# Substitutions in a minibinder against an Actinoplanes sigma-70 region 2 protein

The target was an RNA polymerase sigma-70 region 2 domain-containing protein from Actinoplanes.

Target sequence: MRISLRRPSLTRDAVPEVDFGSLMDRVSRGDREAFAVLYDQTSGPVRDRIQARLVHPHSTTTLVAAVYVEVWWLAGCYAGPPSGVTGWIHGIAERRLRDRRPQPPVPAASTERTIEVRELADLLGRAPEELTSYR

Starting binder sequence: SELLKKLAEELVEAHKAGDEEAIEETLERIRESGISKIAVFAELNDLLWEARDAGDEELAEIVVQAILSYKAFVEENQ

All structures and binding effects here were computed rather than measured, so they may be mistaken.

## Round 1: I38S

Binder I38, on helix 3, rested against target W73 and E119. The prediction for I38S was that binding fell sharply relative to the starting design, which remained the template. The variant could not be placed reliably on the target. Serine probably offered too little surface to replace isoleucine against the tryptophan ring.

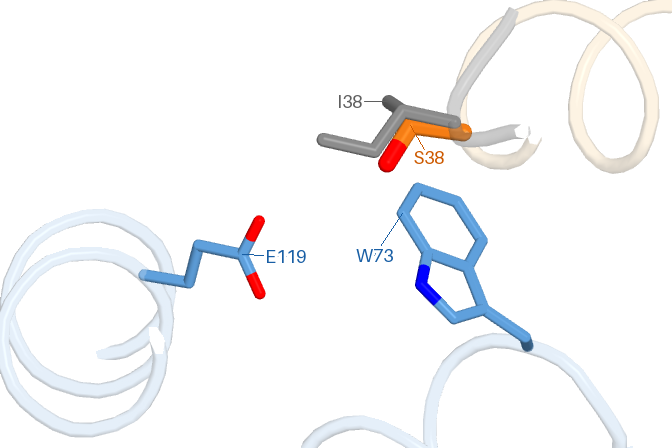
I38S is overlaid on the earlier pose near target W73 and E119, with the old side chain gray, the new one orange and target residues blue. Dashes in these pictures mark polar contacts in a single prediction; the text follows the consensus of the predictions, so the two can differ.

## Round 2: L48Y+R52D

On binder helix 3, L48 lay against target G76, and R52 hydrogen-bonded to that glycine's backbone. The computed effect of L48Y+R52D on binding was strongly unfavorable, and the pair was dropped. No dependable pose emerged. Tyrosine may have crowded the glycine, and aspartate cannot donate hydrogen bonds as arginine does, so either could have been responsible.

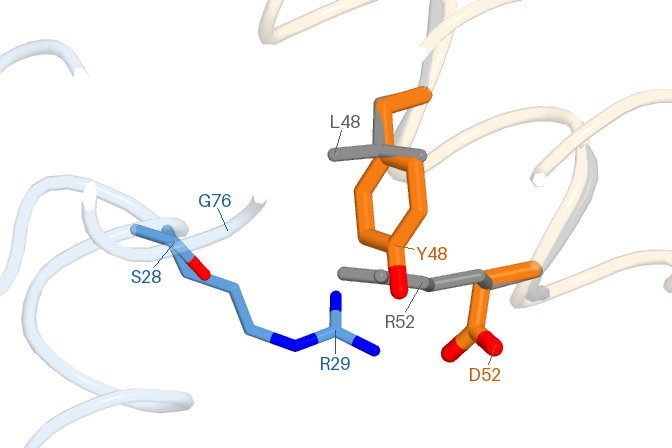
L48Y+R52D is overlaid on the earlier pose beside target S28, R29 and G76.

## Round 3: F41L+E75Q

Binder F41 on helix 3 contacted target W73, while E75 on helix 4 sat near the like-charged target E70. Taken as a pair, F41L+E75Q appeared to disfavor predicted binding heavily, so the template stood. L41 had no stable contact, Q75 only grazed target R95, and binder A42 now met W73. Losing the aromatic contact plausibly outweighed any relief of charge repulsion.

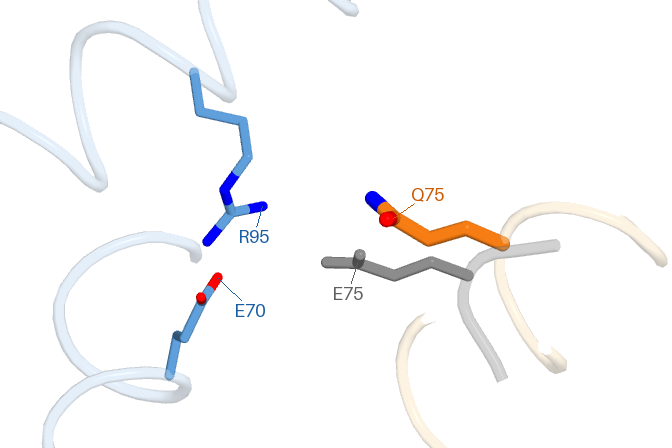
E75Q is shown with target E70 and R95.

## Round 4: I67W

Binder I67, on helix 4, leaned on target C77. In the I67W variant, modelled recognition of the target was far poorer than in the template, and isoleucine stayed. The binder's placement became uncertain, perhaps because the much larger indole did not fit beside the cysteine.

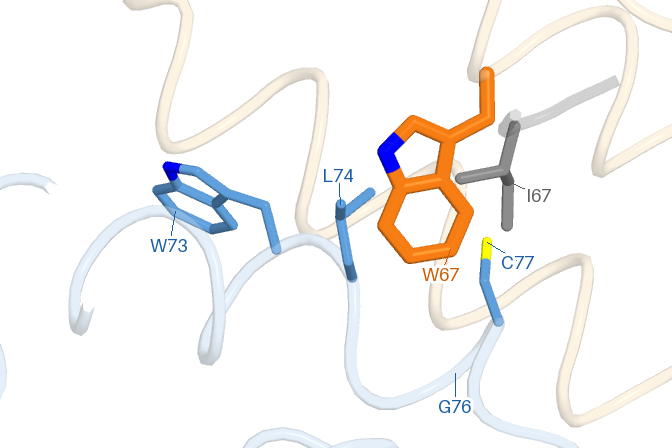
I67W is shown among target W73, L74, G76 and C77.

## Round 5: R52Q

R52Q changed only the binder arginine that bonded to the backbone of target G76. The result was predicted to be a far looser binder than the template and was discarded. It had no trustworthy pose. Glutamine can donate hydrogen bonds too, which suggested that arginine's reach or charge mattered.

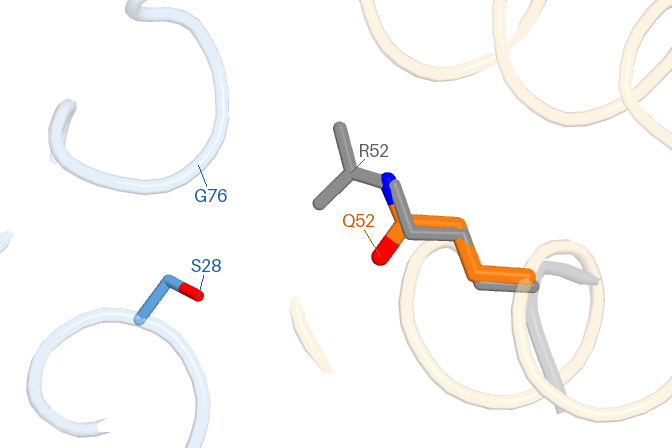
R52Q is overlaid on the earlier pose near target S28 and G76.

## Round 6: R29K+S69A

Neither binder R29 on helix 2 nor binder S69 on helix 4 had a steady partner on the target. The call for R29K+S69A was that predicted binding went up, making this the new template.

The new residues also lacked steady contacts, but binder K37 gained a salt bridge to target E119. Alanine favors helices more than serine does, so an indirect effect was possible, though the contacts did not reveal which substitution helped.

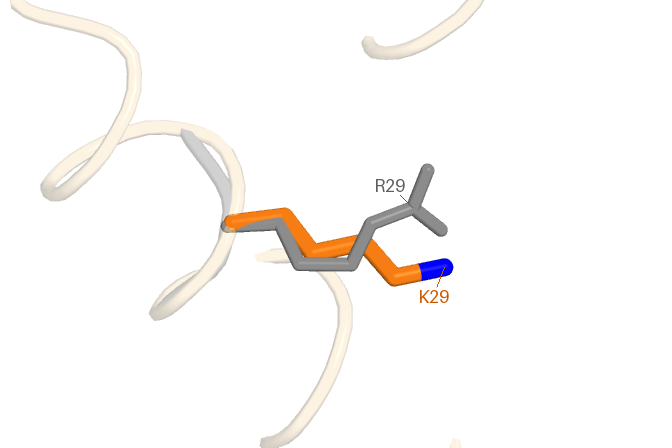
Binder R29K is shown with the old binder laid onto the new pose and no target residue close enough to draw.

## Round 7: F41W+W49T

Binder F41 touched target W73, while W49, further along helix 3, covered target S28 and R29 and hydrogen-bonded to S28. F41W+W49T had an unfavorable computed effect on binding and was not kept. W41 still met W73, but T49 only brushed S28 and R29. The loss of the broad ring at position 49 seemed the likelier cause, although it was not tested alone.

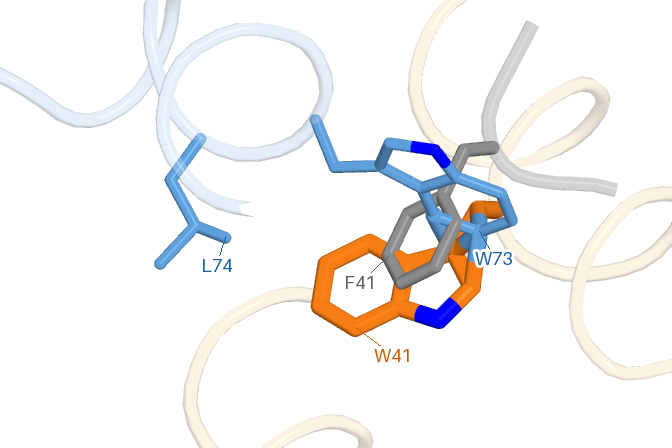
F41W is shown with target W73 and L74.

## Round 8: R52Q+E75W

Binder R52 held the target G76 backbone, and in this template binder E75 formed a salt bridge with target R96 while remaining near E70. Together, R52Q+E75W appeared to weaken modelled binding greatly, leaving the template unchanged. No convincing complex formed. R52Q had already been damaging alone, so little could be inferred about the tryptophan.

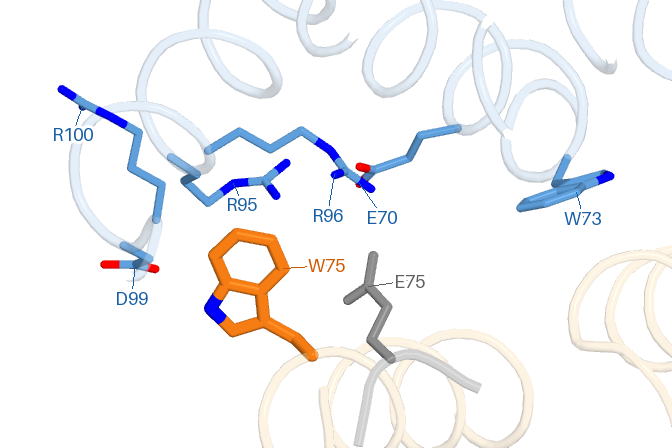
E75W is shown with target E70, W73, R95, R96, D99 and R100.

## Round 9: R52N+E75Y

The same binder residues, partners of target G76 and R96, became asparagine and tyrosine. In the R52N+E75Y variant, predicted recognition was much poorer than in the template, which was retained. The pose was unresolved. Asparagine was probably too short to reach G76, and tyrosine lacked the charge to pair with R96.

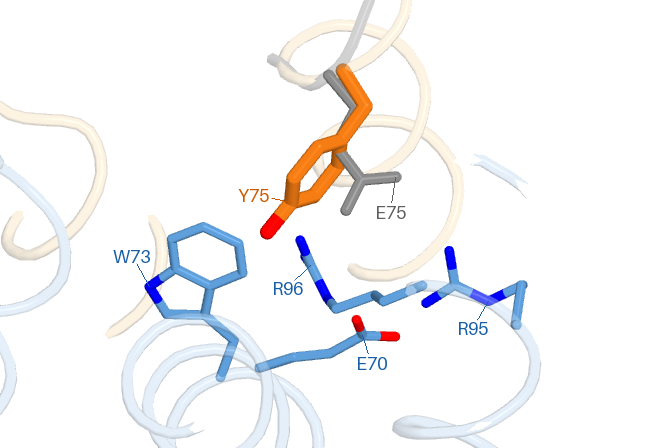
E75Y is overlaid on the earlier pose near target E70, W73, R95 and R96.

## Round 10: L48R+K71E

Binder L48 sat against target G76. K71, on binder helix 4, contacted target E70 and L74, forming a salt bridge with E70 but lying near the positive R95. L48R+K71E gave a much looser predicted binder than the template and was set aside. No reliable arrangement was found. Glutamate could have turned attraction to E70 into repulsion, while arginine may have put a charge where nonpolar packing was needed.

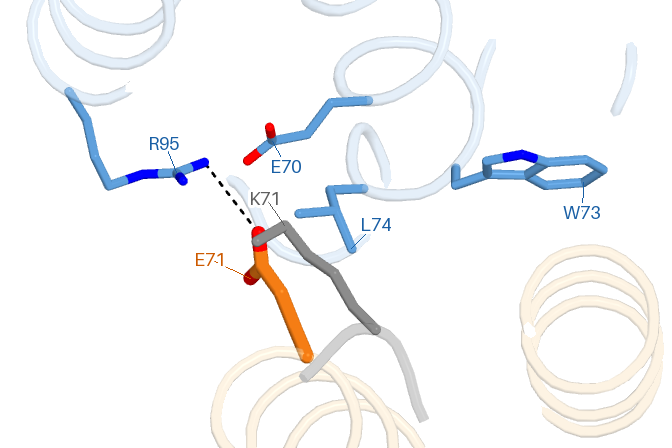
K71E is shown with target E70, W73, L74 and R95.

## Round 11: I38V+L68R

Binder I38 had no stable contact in this template, whereas L68 on helix 4 nestled against target L74 and C77. The prediction for I38V+L68R was a steep drop in binding, and neither was carried forward.

The binder shifted, bringing V38 against target V69 and W73, and N45 against target L74. R68 found no steady partner, and binder L48 and W49 let go of target G76 and S28, respectively. Placing a charge at a nonpolar patch may have displaced the interface.

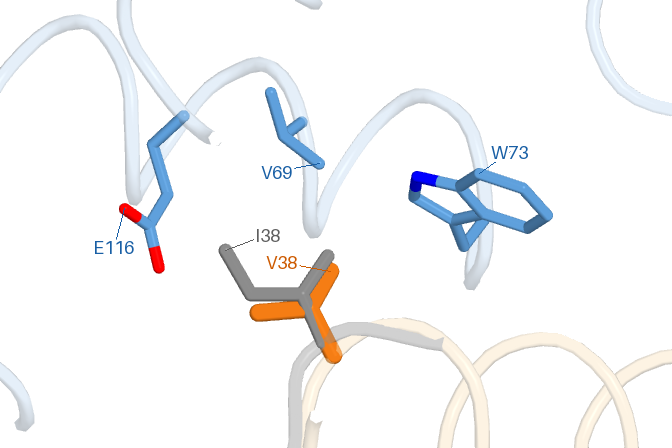
I38V is shown near target V69, W73 and E116, with the old binder laid onto the new pose.

## Round 12: V64I+L68T

Binder V64 and L68, both on helix 4, touched target C77, and L68 also reached L74. In combination, V64I+L68T appeared to disfavor computed binding strongly, so the template stayed.

I64 preserved its contact, but T68 held none. Binder W49 picked up target D25, and binder K71 approached the like-charged target R96. As in the previous round, losing leucine's nonpolar surface at position 68 was a plausible cause.

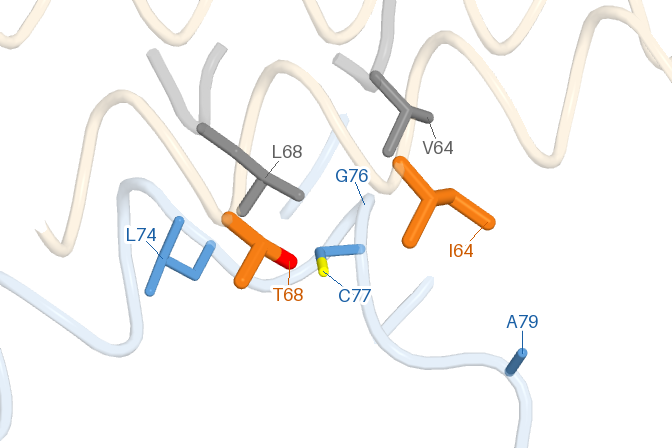
V64I+L68T is shown with target L74, G76, C77 and A79.

## Round 13: I38L+L48P

Binder I38 lacked a steady partner, and L48 lay against target G76. Modelled recognition by the I38L+L48P variant was far poorer than by the template, and it was rejected. It had no well-defined pose. Proline lacks the backbone hydrogen used in helical bonding and may have distorted helix 3, obscuring any effect of I38L.

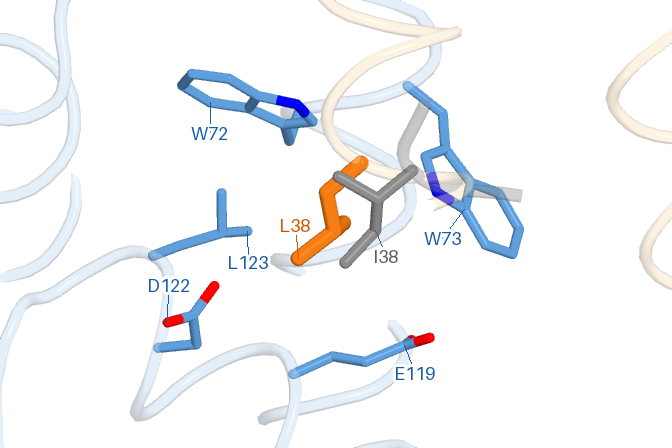
I38L is shown with target W72, W73, E119, D122 and L123.

## Round 14: K37P

Binder K37, on helix 3, touched target W73 and formed the salt bridge to E119. K37P yielded a binder expected to be far looser than the template, so lysine remained. P37 made no lasting contact, and the pose moved. Lost side-chain contacts and proline's backbone constraints could both have contributed.

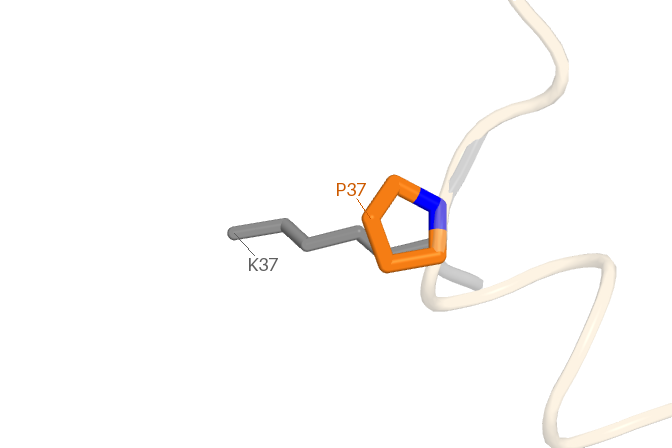
K37P is shown with the old binder laid onto the new pose and no target residue near enough to draw.

## Round 15: I38V+D53P

On binder helix 3, I38 had no steady contact, while D53 formed a salt bridge with target R29. The call for I38V+D53P was that predicted binding went far down, and the template was unchanged. The variant could not be positioned with confidence. Proline removed the charge that paired with R29 and probably disturbed the helix too, though valine's share was unknown.

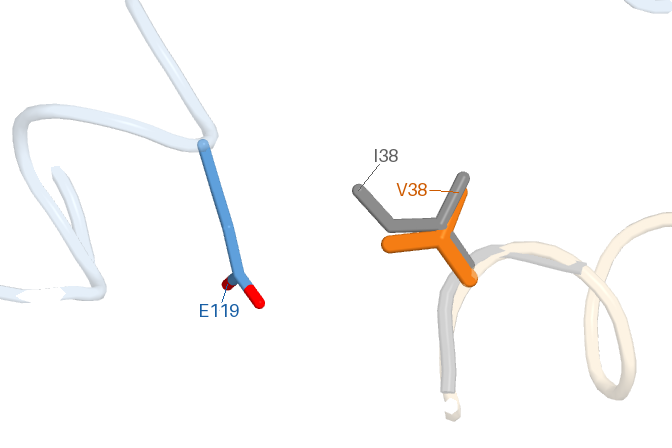
I38V is overlaid on the earlier pose beside target E119.

## Round 16: A42T

Binder A42, on helix 3, had no consistent contact with the target. The computed effect of A42T on binding was favorable, and it joined the template.

T42 hydrogen-bonded to target W72. Binder N45 also gained hydrogen bonds to the backbone of target W73 and G76, and binder I38 reached target L123, although K37 lost its salt bridge to target E119. The added hydroxyl apparently found a partner that alanine could not use and may have helped seat the helix.

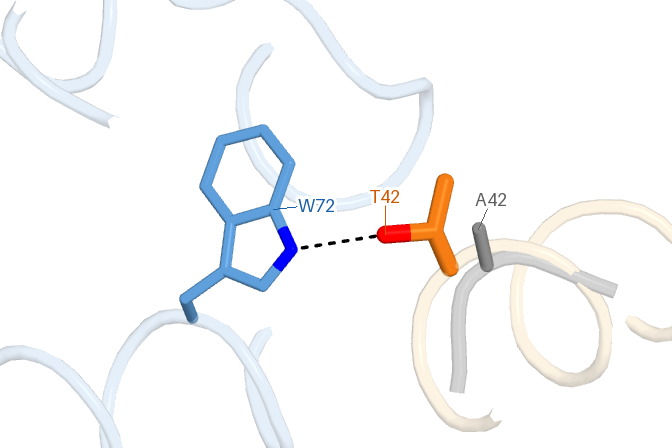
A42T is shown with target W72.

## Round 17: I38T+K71Y

Binder I38 now touched target E119 and L123. Binder K71 lay along target E70, W73 and L74, still paired with E70 and close to R95. Taken together, I38T+K71Y appeared to favor predicted binding, and both entered the template.

T38 kept the L123 contact and hydrogen-bonded to W73. Y71 retained the lysine's packing partners and hydrogen-bonded to E70 and R95. Binder L68 and V74 gained contacts with target C77 and W73, respectively, and binder E75 was no longer close to target E70. Tyrosine plausibly suited this patch of mixed charge because a neutral hydroxyl can engage both an acid and a base. Threonine offered a hydroxyl while keeping the branching that serine lacked. Neither substitution could be credited alone.

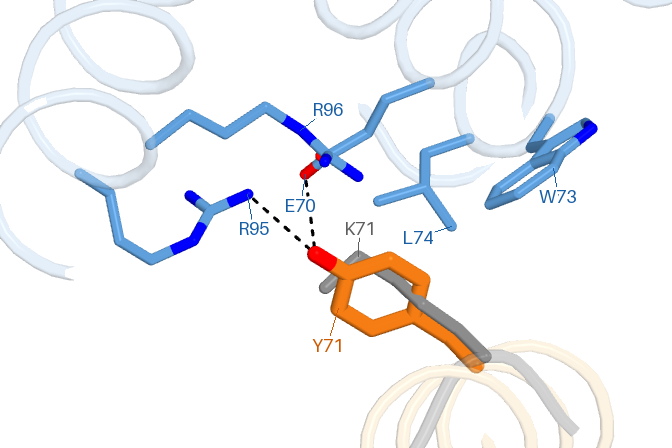
K71Y is shown with target E70, W73, L74, R95 and R96.

## Round 18: R52Y+V74A

Binder R52 still bonded to the target G76 backbone, and V74 on helix 4 rested against target W73. In the R52Y+V74A variant, predicted recognition was far poorer than in the template, and the pair was dropped.

Y52 only skimmed G76, and A74 lost contact. Binder T38 and T42 lost their hydrogen bonds to the target, and T38 also left L123. New contacts from binder L68 to target L74 and from Y71 to target R96 evidently did not compensate. Either substitution may have unseated helix 3.

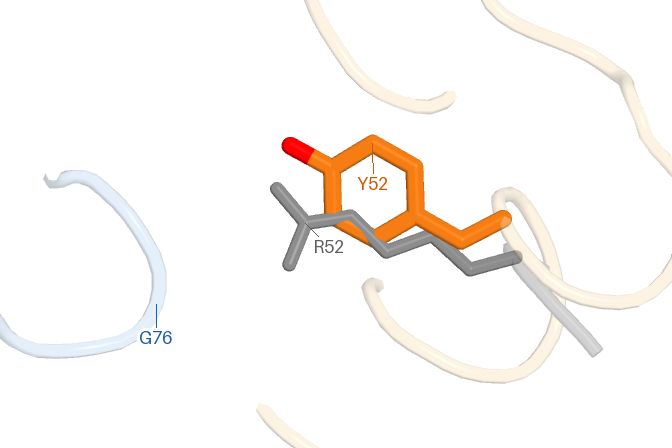
R52Y is shown with target G76.

## The resulting design and what the target favored

The best design came from round 17 and carried R29K+I38T+A42T+S69A+K71Y. Its predicted binding was far better than that of the starting design, and its interface was modelled with confidence.

Final binder sequence: SELLKKLAEELVEAHKAGDEEAIEETLEKIRESGISKTAVFTELNDLLWEARDAGDEELAEIVVQAILAYYAFVEENQ

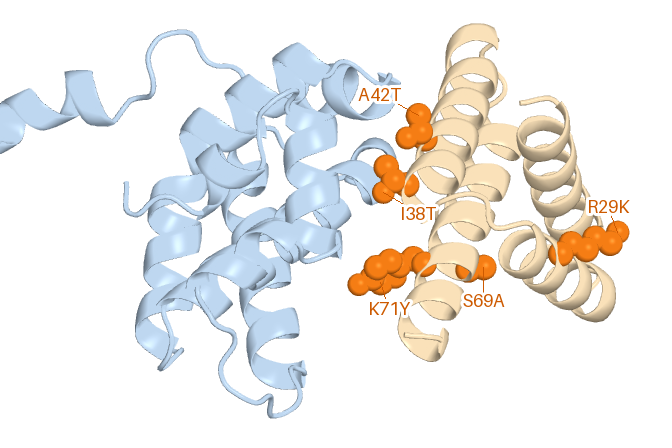
The whole final complex is shown with the target pale blue, the binder pale orange and side chains that differ from the start as orange spheres.

The predictions favored a binder whose helices 3 and 4 covered the target stretch from E70 to C77. Around target W72 and W73, the preferred combination was small, branched, hydrogen-bonding side chains at binder positions 38 and 42, an aromatic ring at 41 and a nonpolar valine at 74. Of the gains, only A42T was isolated.

At target G76, the models favored leucine at binder position 48, with N45 and the long, positive R52 bonding to the target backbone. Every variant that replaced R52 fared far worse. Nearby, the broad ring of binder W49 covered target D25, S28 and R29, and the acidic D53 paired with that arginine.

On binder helix 4, the predictions favored aliphatic I67 and L68 against target C77 and a neutral, hydrogen-bonding aromatic at 71 between target E70 and R95, with binder E75 pairing with target R96. They disfavored serine at binder position 38, tryptophan at 67 and proline in helix 3. On the less direct evidence of paired substitutions, they also argued against shrinking F41 or W49, placing an acid at 71, or giving up the leucines at 48 and 68 for polar or charged residues.